Nanobody design against an XRE family transcriptional regulator

The target was an XRE family transcriptional regulator from Methanomicrobiales, or possibly one domain of it. The binder was a nanobody (VHH) of 115 residues.

Target sequence: MPRKNKAIVRRLMKKGFDARMSKHIKLVFMYNGCDTGIRTWVSHGTKEISDRLLSRMAEQLNLSRQQFLDLIDCRLDEAGLVAVYKEMHLL

Starting binder sequence: QVQLQESGGGLVQPGGSLRLSCAASGSLSSIFLIGWYRQPPGKQREWVATIFRNGGTAYADSVKGRFAISRDNAKNTVYLQMNDLKPEDTAVYYCNALDARGESWGQGTQVTVSS

Folding the sequences together gives this model.
């Protein structure tokens, strides 16, 4: 499954992330209307995500590489993500 | 998917101005991100400007201070005001929208900056 920057933005925004202005597209996870502080970013470009960027995004979101892949490949939905974050005591 | 139609391109002398328009087939309020990209002759498509759903804006370094993105929600239209145009700004300009269903592109409008 191709993982272009814009596809990742769309998939995260469908799962509770809000896109905010910066030099890049900042993605912030929102929970119960509140900014959780869990955030990452992608460039505005049209290129596919690199392995280095994928690893950085996973780290920024407090997820394993596999958990992040499940999230962007739509195997982990918003309810599942909330459950992961609650187990980690981040919510 | 939202359909996008660009207009307003043309031939302009260096230092001149153009205003590009991008008409969307649906409400702008349902669009996550909308913006402008350009493809210079013989080069890859590059990002120009983005307007976020909350009204925030972002620009590529090469156009900051010269270009301004804006929108009119009542007309479902996004604009790119391009001032102090340079030969380097010569490109096909594309409108782009991202919503829950995916990414959409317009067909493009040619901007040529030449003396």
């Amino acid at each position: 499954m191709p993982r272009k920057n814009k596809a990742i933005v769309r998939r995260l925004m469908k799962k509770g992330f809000d896109a905010r202005m910066s030099k890049h597209i900042k993605l912030v996870f929102m929970y119960n209307g509140c900014d959780t502080g869990i955030r990452t970013w992608v460039s505005h470009g049209t290129k596919e995500i690199s392995d280095r960027l994928l690893s950085r995004m996973a780290e920024q979101l407090n997820l394993s590489r596999q958990q992040f892949l499940d999230l962007i490949d739509c195997r982990l939905d918003e309810a599942g993500l909330v459950a992961v974050y609650k187990e980690m005591h981040l919510l | 998917q939202v359909q996008l139609q660009e207009s307003g391109g043309g031939l302009v002398q260096p230092g001149g101005s153009l205003r590009l328009s991008c008409a969307a087939s649906g409400s702008l309020s349902s669009i996550f991100l909308i913006g402008w990209y350009r493809q210079p002759p013989g080069k890859q498509r590059e990002w120009v400007a983005t307007i976020f759903r909350n009204g925030g804006t972002a620009y590529a370094d090469s156009v900051k201070g010269r270009f301004a993105i804006s929108r009119d929600n009542a007309k479902n239209t996004v604009y790119l005001q391009m001032n102090d145009l340079k030969p380097e700004d010569t490109a096909v300009y594309y409108c782009n929208a991202l919503d829950a269903r995916g990414e959409s592109w317009g067909q493009g409008t040619q901007v040529t900056v030449s003396s």

Residues are numbered sequentially along each chain, with no antibody numbering scheme. All structures and binding outcomes here were computed by a structure prediction model, and none was measured in an assay.

The site on the target combined a helical face (Lys6, Val9, Arg10, Met13, Lys14), strand residues (Ala19, Arg20, Met21, Ile25) and loop residues (Ser22, Lys23, His44, Thr46). In the starting model, the binder's CDR1 and CDR3 lay mainly against the helix, and CDR2 met the strands and His44. The binder's framework also took part: Tyr37 hydrogen-bonded to target Lys6 and the His44 backbone, Trp47 and Trp105 rested on target His44 and Thr46 respectively, and Asp61 formed a salt bridge with target Lys23.

Each variant was made by replacements in the working design, meaning the best binder so far, and was compared with it.

1. Taken as a whole, the Leu33→Arg + Phe52→Leu + Gly102→Leu variant was predicted to bind less tightly than the working design. In the binder, CDR1 Leu33 had packed against target Lys6 and Ile25, and CDR2 Phe52 against target Ala19, Arg20, Met21, Ile25 and His44, while CDR3 Gly102 only grazed target Arg10. The variant could not be placed with confidence, so its new contacts were unknown. An arginine beside target Lys6 may have been repelled, but the three effects could not be separated. The starting design was kept.

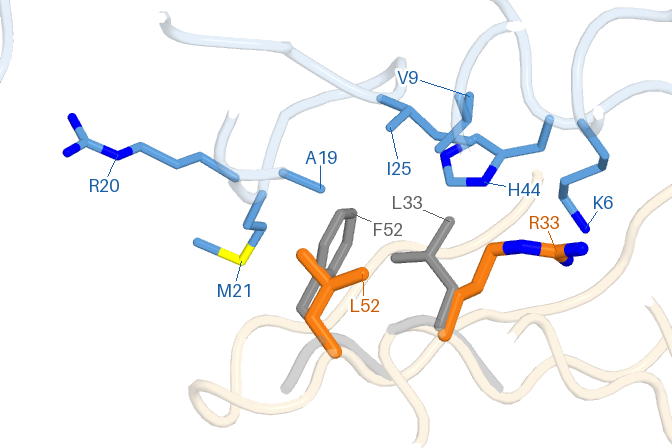
Phe52→Leu and Leu33→Arg laid onto the earlier design's pose near target Lys6, Met21, Ile25 and His44, with old side chains gray, new ones orange and target residues blue. The close-ups each come from a single predicted structure, whose polar contacts are dashed; the text goes by what most predictions agree on, which may be fewer bonds.

2. By the model's reckoning, the Arg101→Trp variant was a weaker binder than the working design, and it was dropped. This CDR3 residue had made only marginal contact with target Arg10, and no reliable pose emerged with tryptophan. The contacts did not explain the loss, though a bulky aromatic ring might have altered the loop's shape.

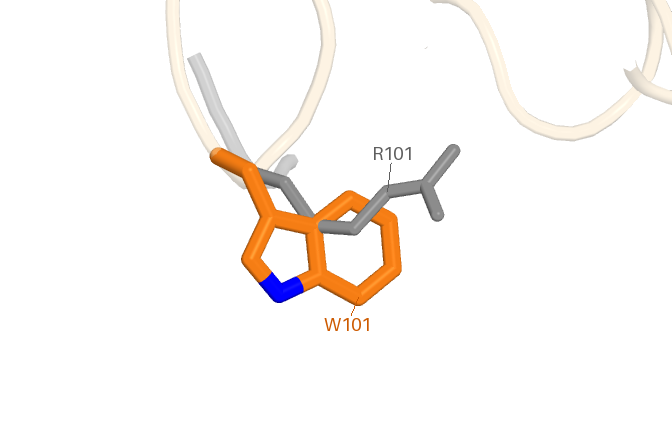
Arg101→Trp, with no target residue close enough to be drawn.

3. Introducing Thr57→Ser + Ala58→Leu + Gly102→Tyr lowered the binder's predicted affinity. All three positions had been peripheral: in CDR2, Thr57 brushed target Met21 and Ala58 brushed target Ser22 and His44, while Gly102 lay at the edge of target Arg10. The variant's placement was uncertain. Two small residues had become large ones, so crowding was plausible but unproven. The working design stayed as it was.

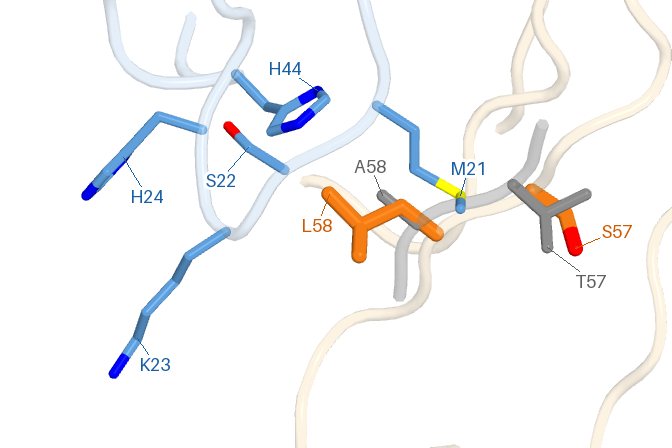
Ala58→Leu and Thr57→Ser near target Met21, Ser22, Lys23 and His44.

4. With Leu98→Gln on the binder, computed binding went down relative to the working design. In CDR3, Leu98 had rested against Lys6, Val9 and Arg10 of the target helix, and the glutamine variant yielded no dependable pose. Lysine and arginine have hydrocarbon stems beneath their charged tips, and together with valine these can make a nonpolar patch. A polar amide probably suited that patch less well, and leucine was retained.

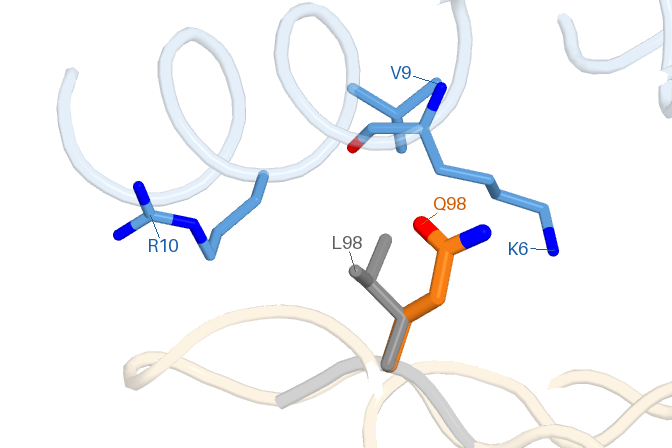
Leu98→Gln laid onto the earlier design's pose beside target Lys6, Val9 and Arg10.

5. Once Phe32→Gln + Phe52→Arg + Thr57→Phe was introduced, the modelled interaction weakened. The binder's CDR1 Phe32 had covered target Arg10, Met13 and Lys14, Phe52 had covered the target's strands, and Thr57 had just reached target Met21. The model found no convincing arrangement for the variant. Making two nonpolar packing residues polar was a likely cost, although no single replacement could be blamed. None was carried forward.

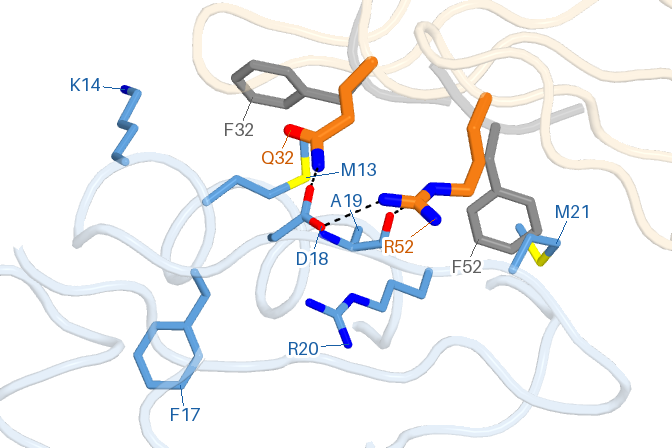
Phe52→Arg and Phe32→Gln near target Met13, Lys14, Ala19, Arg20 and Met21.

6. Taken alone, Leu33→Ile gave a variant expected to bind less tightly than the working design, and it was set aside. The binder's leucine had sat against target Lys6 and Ile25, whereas the isoleucine variant could not be reliably positioned. The two residues match in size and are both hydrophobic, but isoleucine branches closer to the backbone. The result therefore suggested that shape mattered here.

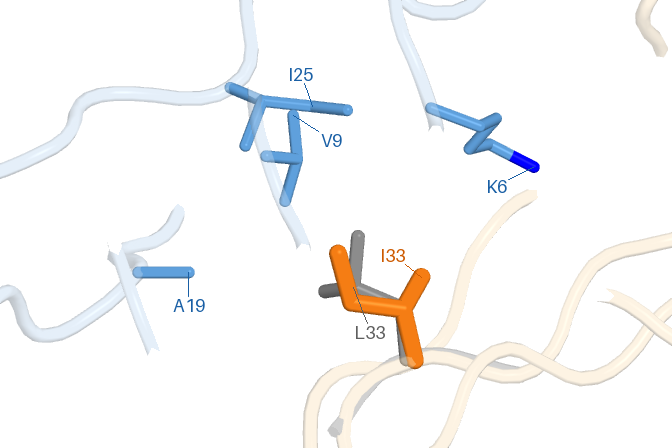
Leu33→Ile near target Lys6, Val9, Ala19 and Ile25.

7. The model rated the Thr50→Tyr variant a weaker binder than the working design. Thr50, in CDR2, had both packed against target His44 and hydrogen-bonded to it, and with tyrosine the pose was unresolved. Tyrosine also has a hydroxyl, but carries it much farther from the backbone on a large ring, which probably fitted this close contact poorly. Threonine stayed.

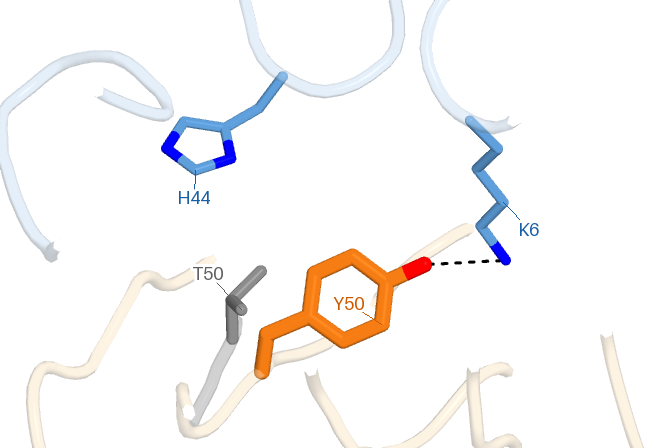
Thr50→Tyr near target Lys6 and His44.

8. Introducing Arg53→Glu reduced the binder's predicted affinity, so it was not adopted. This CDR2 arginine had scarcely met target Met13, and the variant had no trustworthy pose. An acid might seem a good match for a site rich in lysine and arginine, but this position had no contact with either. The contacts left the loss unexplained.

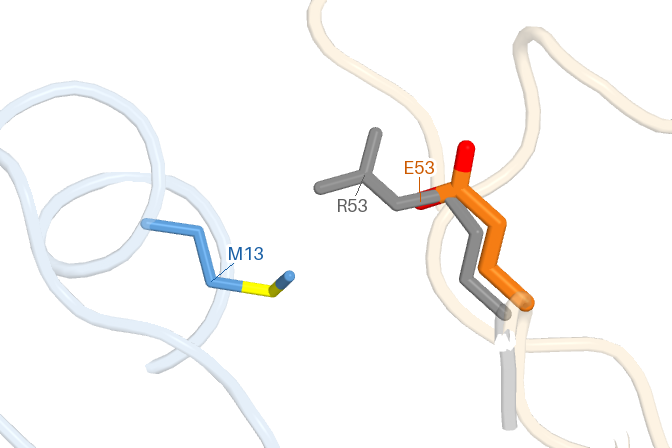
Arg53→Glu near target Met13.

9. With Asp99→Leu on the binder, predicted binding fell below that of the working design. Asp99, in CDR3, had only skirted target Arg10, and the model could not confidently dock the variant. The acid may have offered some longer-range attraction or supported its own loop, but so faint a contact could not settle the cause. Aspartate was kept.

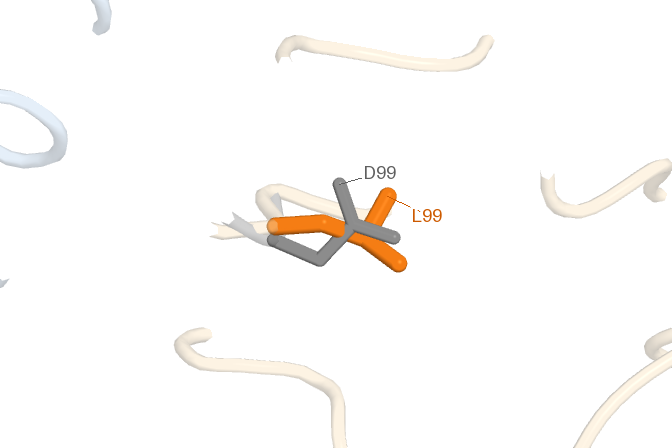
Asp99→Leu, with no target residue near enough to be shown.

10. Once Leu33→Gln + Gly102→Asn + Glu103→Arg was introduced, the computed interaction weakened. The binder's Leu33 had packed on target Lys6 and Ile25, and Gly102 had been marginal. CDR3 Glu103 had lain against target Lys6 and formed a salt bridge with it. No firm pose resulted. Both the polar residue at 33 and the charge reversal at 103 could have disturbed the surroundings of that lysine, but their shares were unknown. The starting design remained the working design.

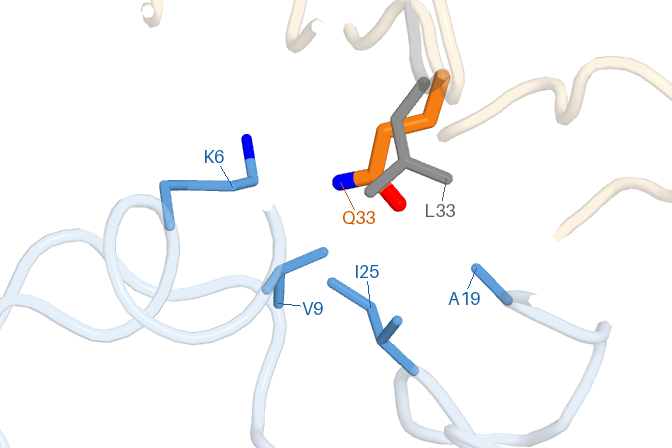
Leu33→Gln laid onto the earlier design's pose near target Lys6, Val9, Ala19 and Ile25.

11. Taken alone, Phe32→Trp gave a variant expected to bind far more tightly than the working design. The binder's phenylalanine had packed on target Arg10, Met13 and Lys14, and the tryptophan packed on Arg10 and Met13 without Lys14. The contacts alone thus did not account for the large gain. A broader indole ring may have fitted better against the methionine and arginine, both common partners of aromatic rings. This variant became the working design.

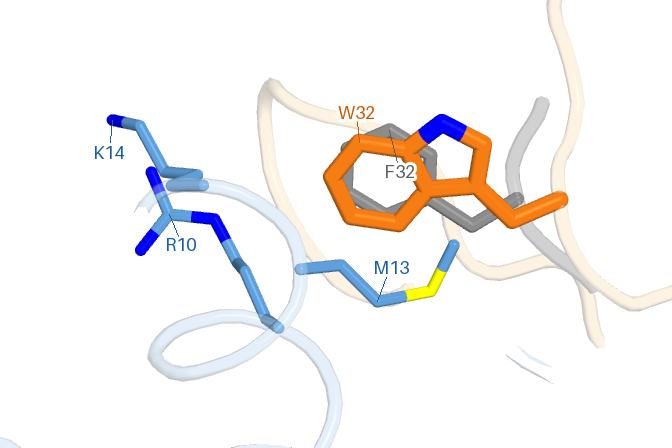
Phe32→Trp beside target Arg10, Met13 and Lys14.

12. By the model's reckoning, the Ala100→Pro variant was about as good a binder as the working design. This CDR3 position hydrogen-bonded to target Arg10 through its own backbone, both before and after. Proline lacks a backbone NH but keeps the carbonyl, so the bond plausibly relied on that oxygen. With no clear gain, alanine remained.

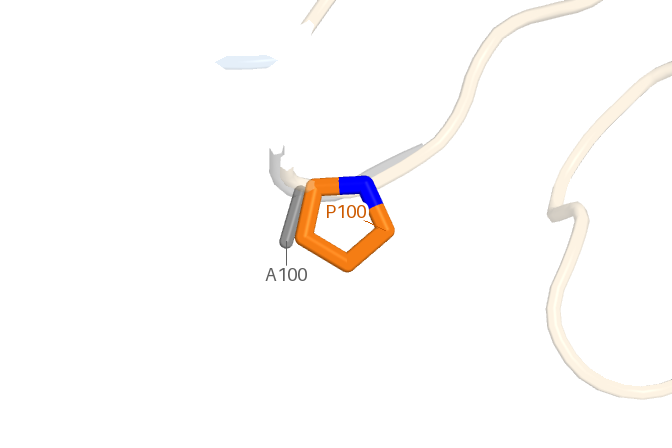
Ala100→Pro, with no target residue within drawing range.

13. Introducing Thr57→Ser raised the binder's predicted affinity. Both residues only brushed target Met21, so the contacts offered no explanation. Serine keeps the hydroxyl and drops a methyl group, which may have let CDR2 settle more comfortably. The same replacement had been part of variant 3, with two others and before Trp32, showing that a losing combination need not condemn each member. Ser57 joined Trp32 in the working design.

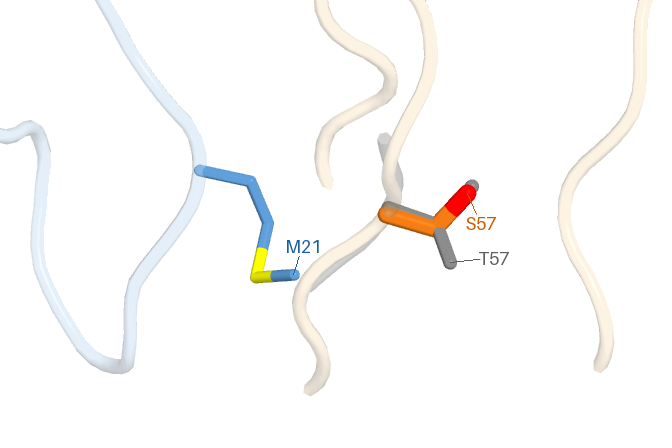
Thr57→Ser beside target Met21.

14. With Ala100→Pro on the binder, now alongside Ser57, computed binding was roughly level with the working design. The backbone hydrogen bond to target Arg10 again survived, consistent with a contact that depended on the main chain. Proline was not carried forward.

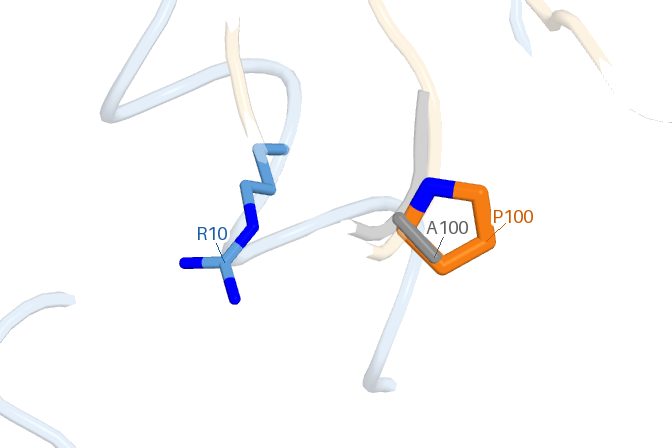
Ala100→Pro beside target Arg10.

15. Once Arg53→Tyr + Leu98→Glu + Ala100→Arg was introduced, the predicted interaction weakened sharply. The binder's Arg53 had been at the fringe of target Met13 and Asp18, Leu98 had packed on target Lys6 and Val9, and the Ala100 backbone had bonded to target Arg10. The variant could not be placed reliably. A charge on the nonpolar patch would fit the loss seen with glutamine at 98, and an arginine near target Arg10 could have added repulsion. Neither was tested separately, and the variant was discarded.

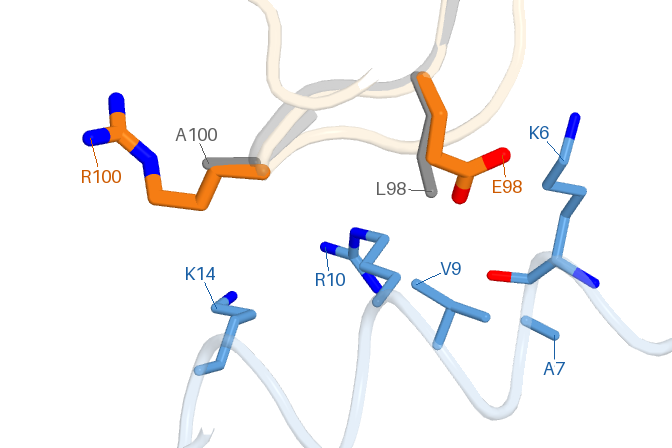
Leu98→Glu and Ala100→Arg laid onto the earlier design's pose near target Lys6, Val9, Arg10 and Lys14.

16. Taken together, Phe52→Leu + Gly56→Glu + Ala58→Ser gave a variant expected to bind more tightly than the working design. All three lay in the binder's CDR2. Leu52 kept the packing on target Ala19, Arg20 and Met21 but gave up Ile25 and His44. Where Gly56 and Ala58 had made only glancing contacts, Glu56 hydrogen-bonded to the backbone of target Met21 and Ser58 to that of target Lys23. Both also packed on Met21, as the binder's unchanged Thr50 now did. The loop appeared to have exchanged some aromatic coverage for a closer hold around the methionine. The credit belonged to the set, and all three entered the working design.

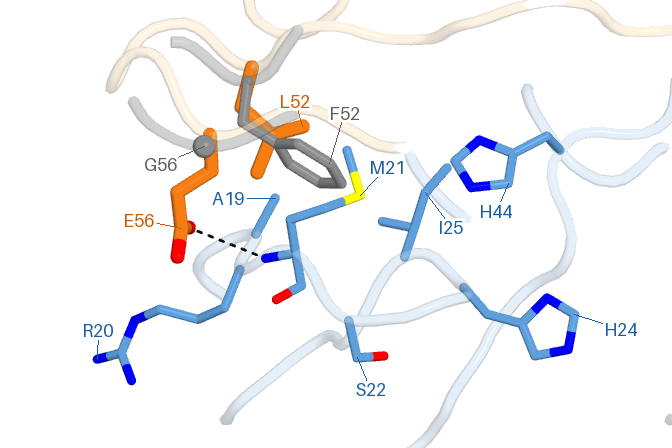
Phe52→Leu and Gly56→Glu near target Ala19, Arg20, Met21, Ile25 and His44.

17. The model judged the Leu33→Phe + Thr50→Asn + Leu52→Val variant a far weaker binder than the working design. The binder's Leu33 had packed on target Lys6, Val9 and Ile25, and Leu52 on target Ala19, Arg20 and Met21. Thr50 had packed on target Met21 and His44 and hydrogen-bonded to the histidine. No credible pose was obtained. A bulkier residue at 33, a more polar one at 50 and a shorter one at 52 could each have spoiled the fit. The working design was unchanged.

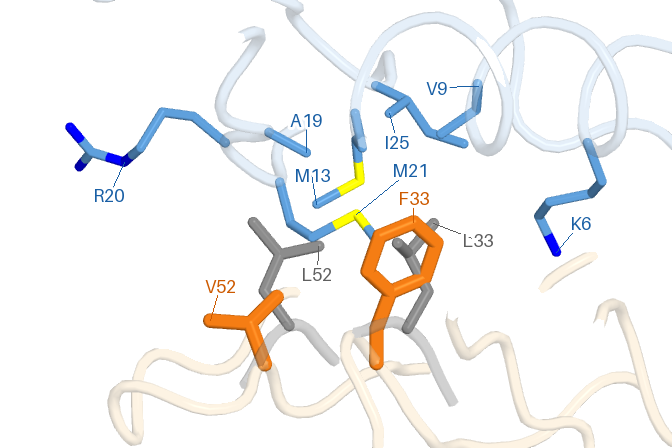
Leu33→Phe and Leu52→Val near target Lys6, Val9, Ala19, Met21 and Ile25.

The best design overall was variant 16, carrying Phe32→Trp + Phe52→Leu + Gly56→Glu + Thr57→Ser + Ala58→Ser. It was predicted to bind far better than the starting design, and its interface was modelled with confidence.

Final binder sequence: QVQLQESGGGLVQPGGSLRLSCAASGSLSSIWLIGWYRQPPGKQREWVATILRNGESSYADSVKGRFAISRDNAKNTVYLQMNDLKPEDTAVYYCNALDARGESWGQGTQVTVSS

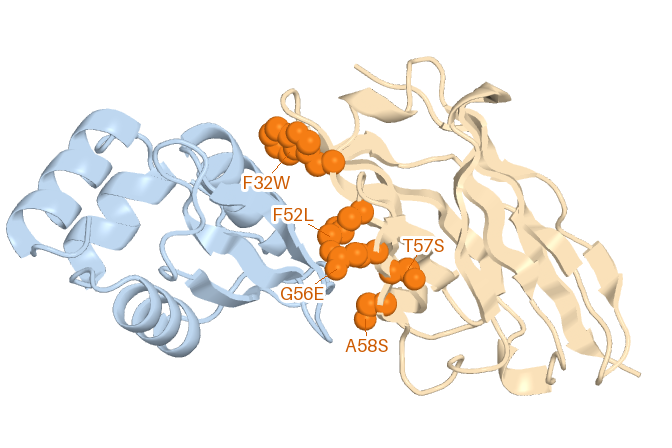
The whole final complex, with the target pale blue, the binder pale orange and the side chains that differ from the start as orange spheres.

On the target's helix, the predictions favored shaped, largely nonpolar packing: tryptophan at binder position 32 against Arg10 and Met13, leucine at 33 against Lys6, Val9 and Ile25, and leucine at 98 against Lys6, Val9 and Arg10. Binder position 100 bonded to target Arg10 through its backbone and accepted alanine or proline. Target Lys6 also received hydrogen bonds from binder Tyr37 and Asn96 and packing from Glu103. The starting salt bridges from binder Glu103 and Asp61 were absent from the final model.

Around the target's strands and loops, the predictions favored a compact threonine at binder position 50 for His44, serine at 57, and the combination of Leu52, Glu56 and Ser58, which packed around target Met21 and hydrogen-bonded to the nearby backbone. The binder's framework residues Tyr37, Trp47 and Trp105 covered target His44 and Thr46 throughout the gain from start to finish, though they were never varied.

The predictions argued against isoleucine at binder position 33, tyrosine at 50 and a polar residue at 98. They also disfavored Arg53→Glu, Asp99→Leu and Arg101→Trp, so a position with little contact was not necessarily free to change. New positive charges near target Lys6 or Arg10 appeared only in losing combinations, which was a weaker reason to avoid them.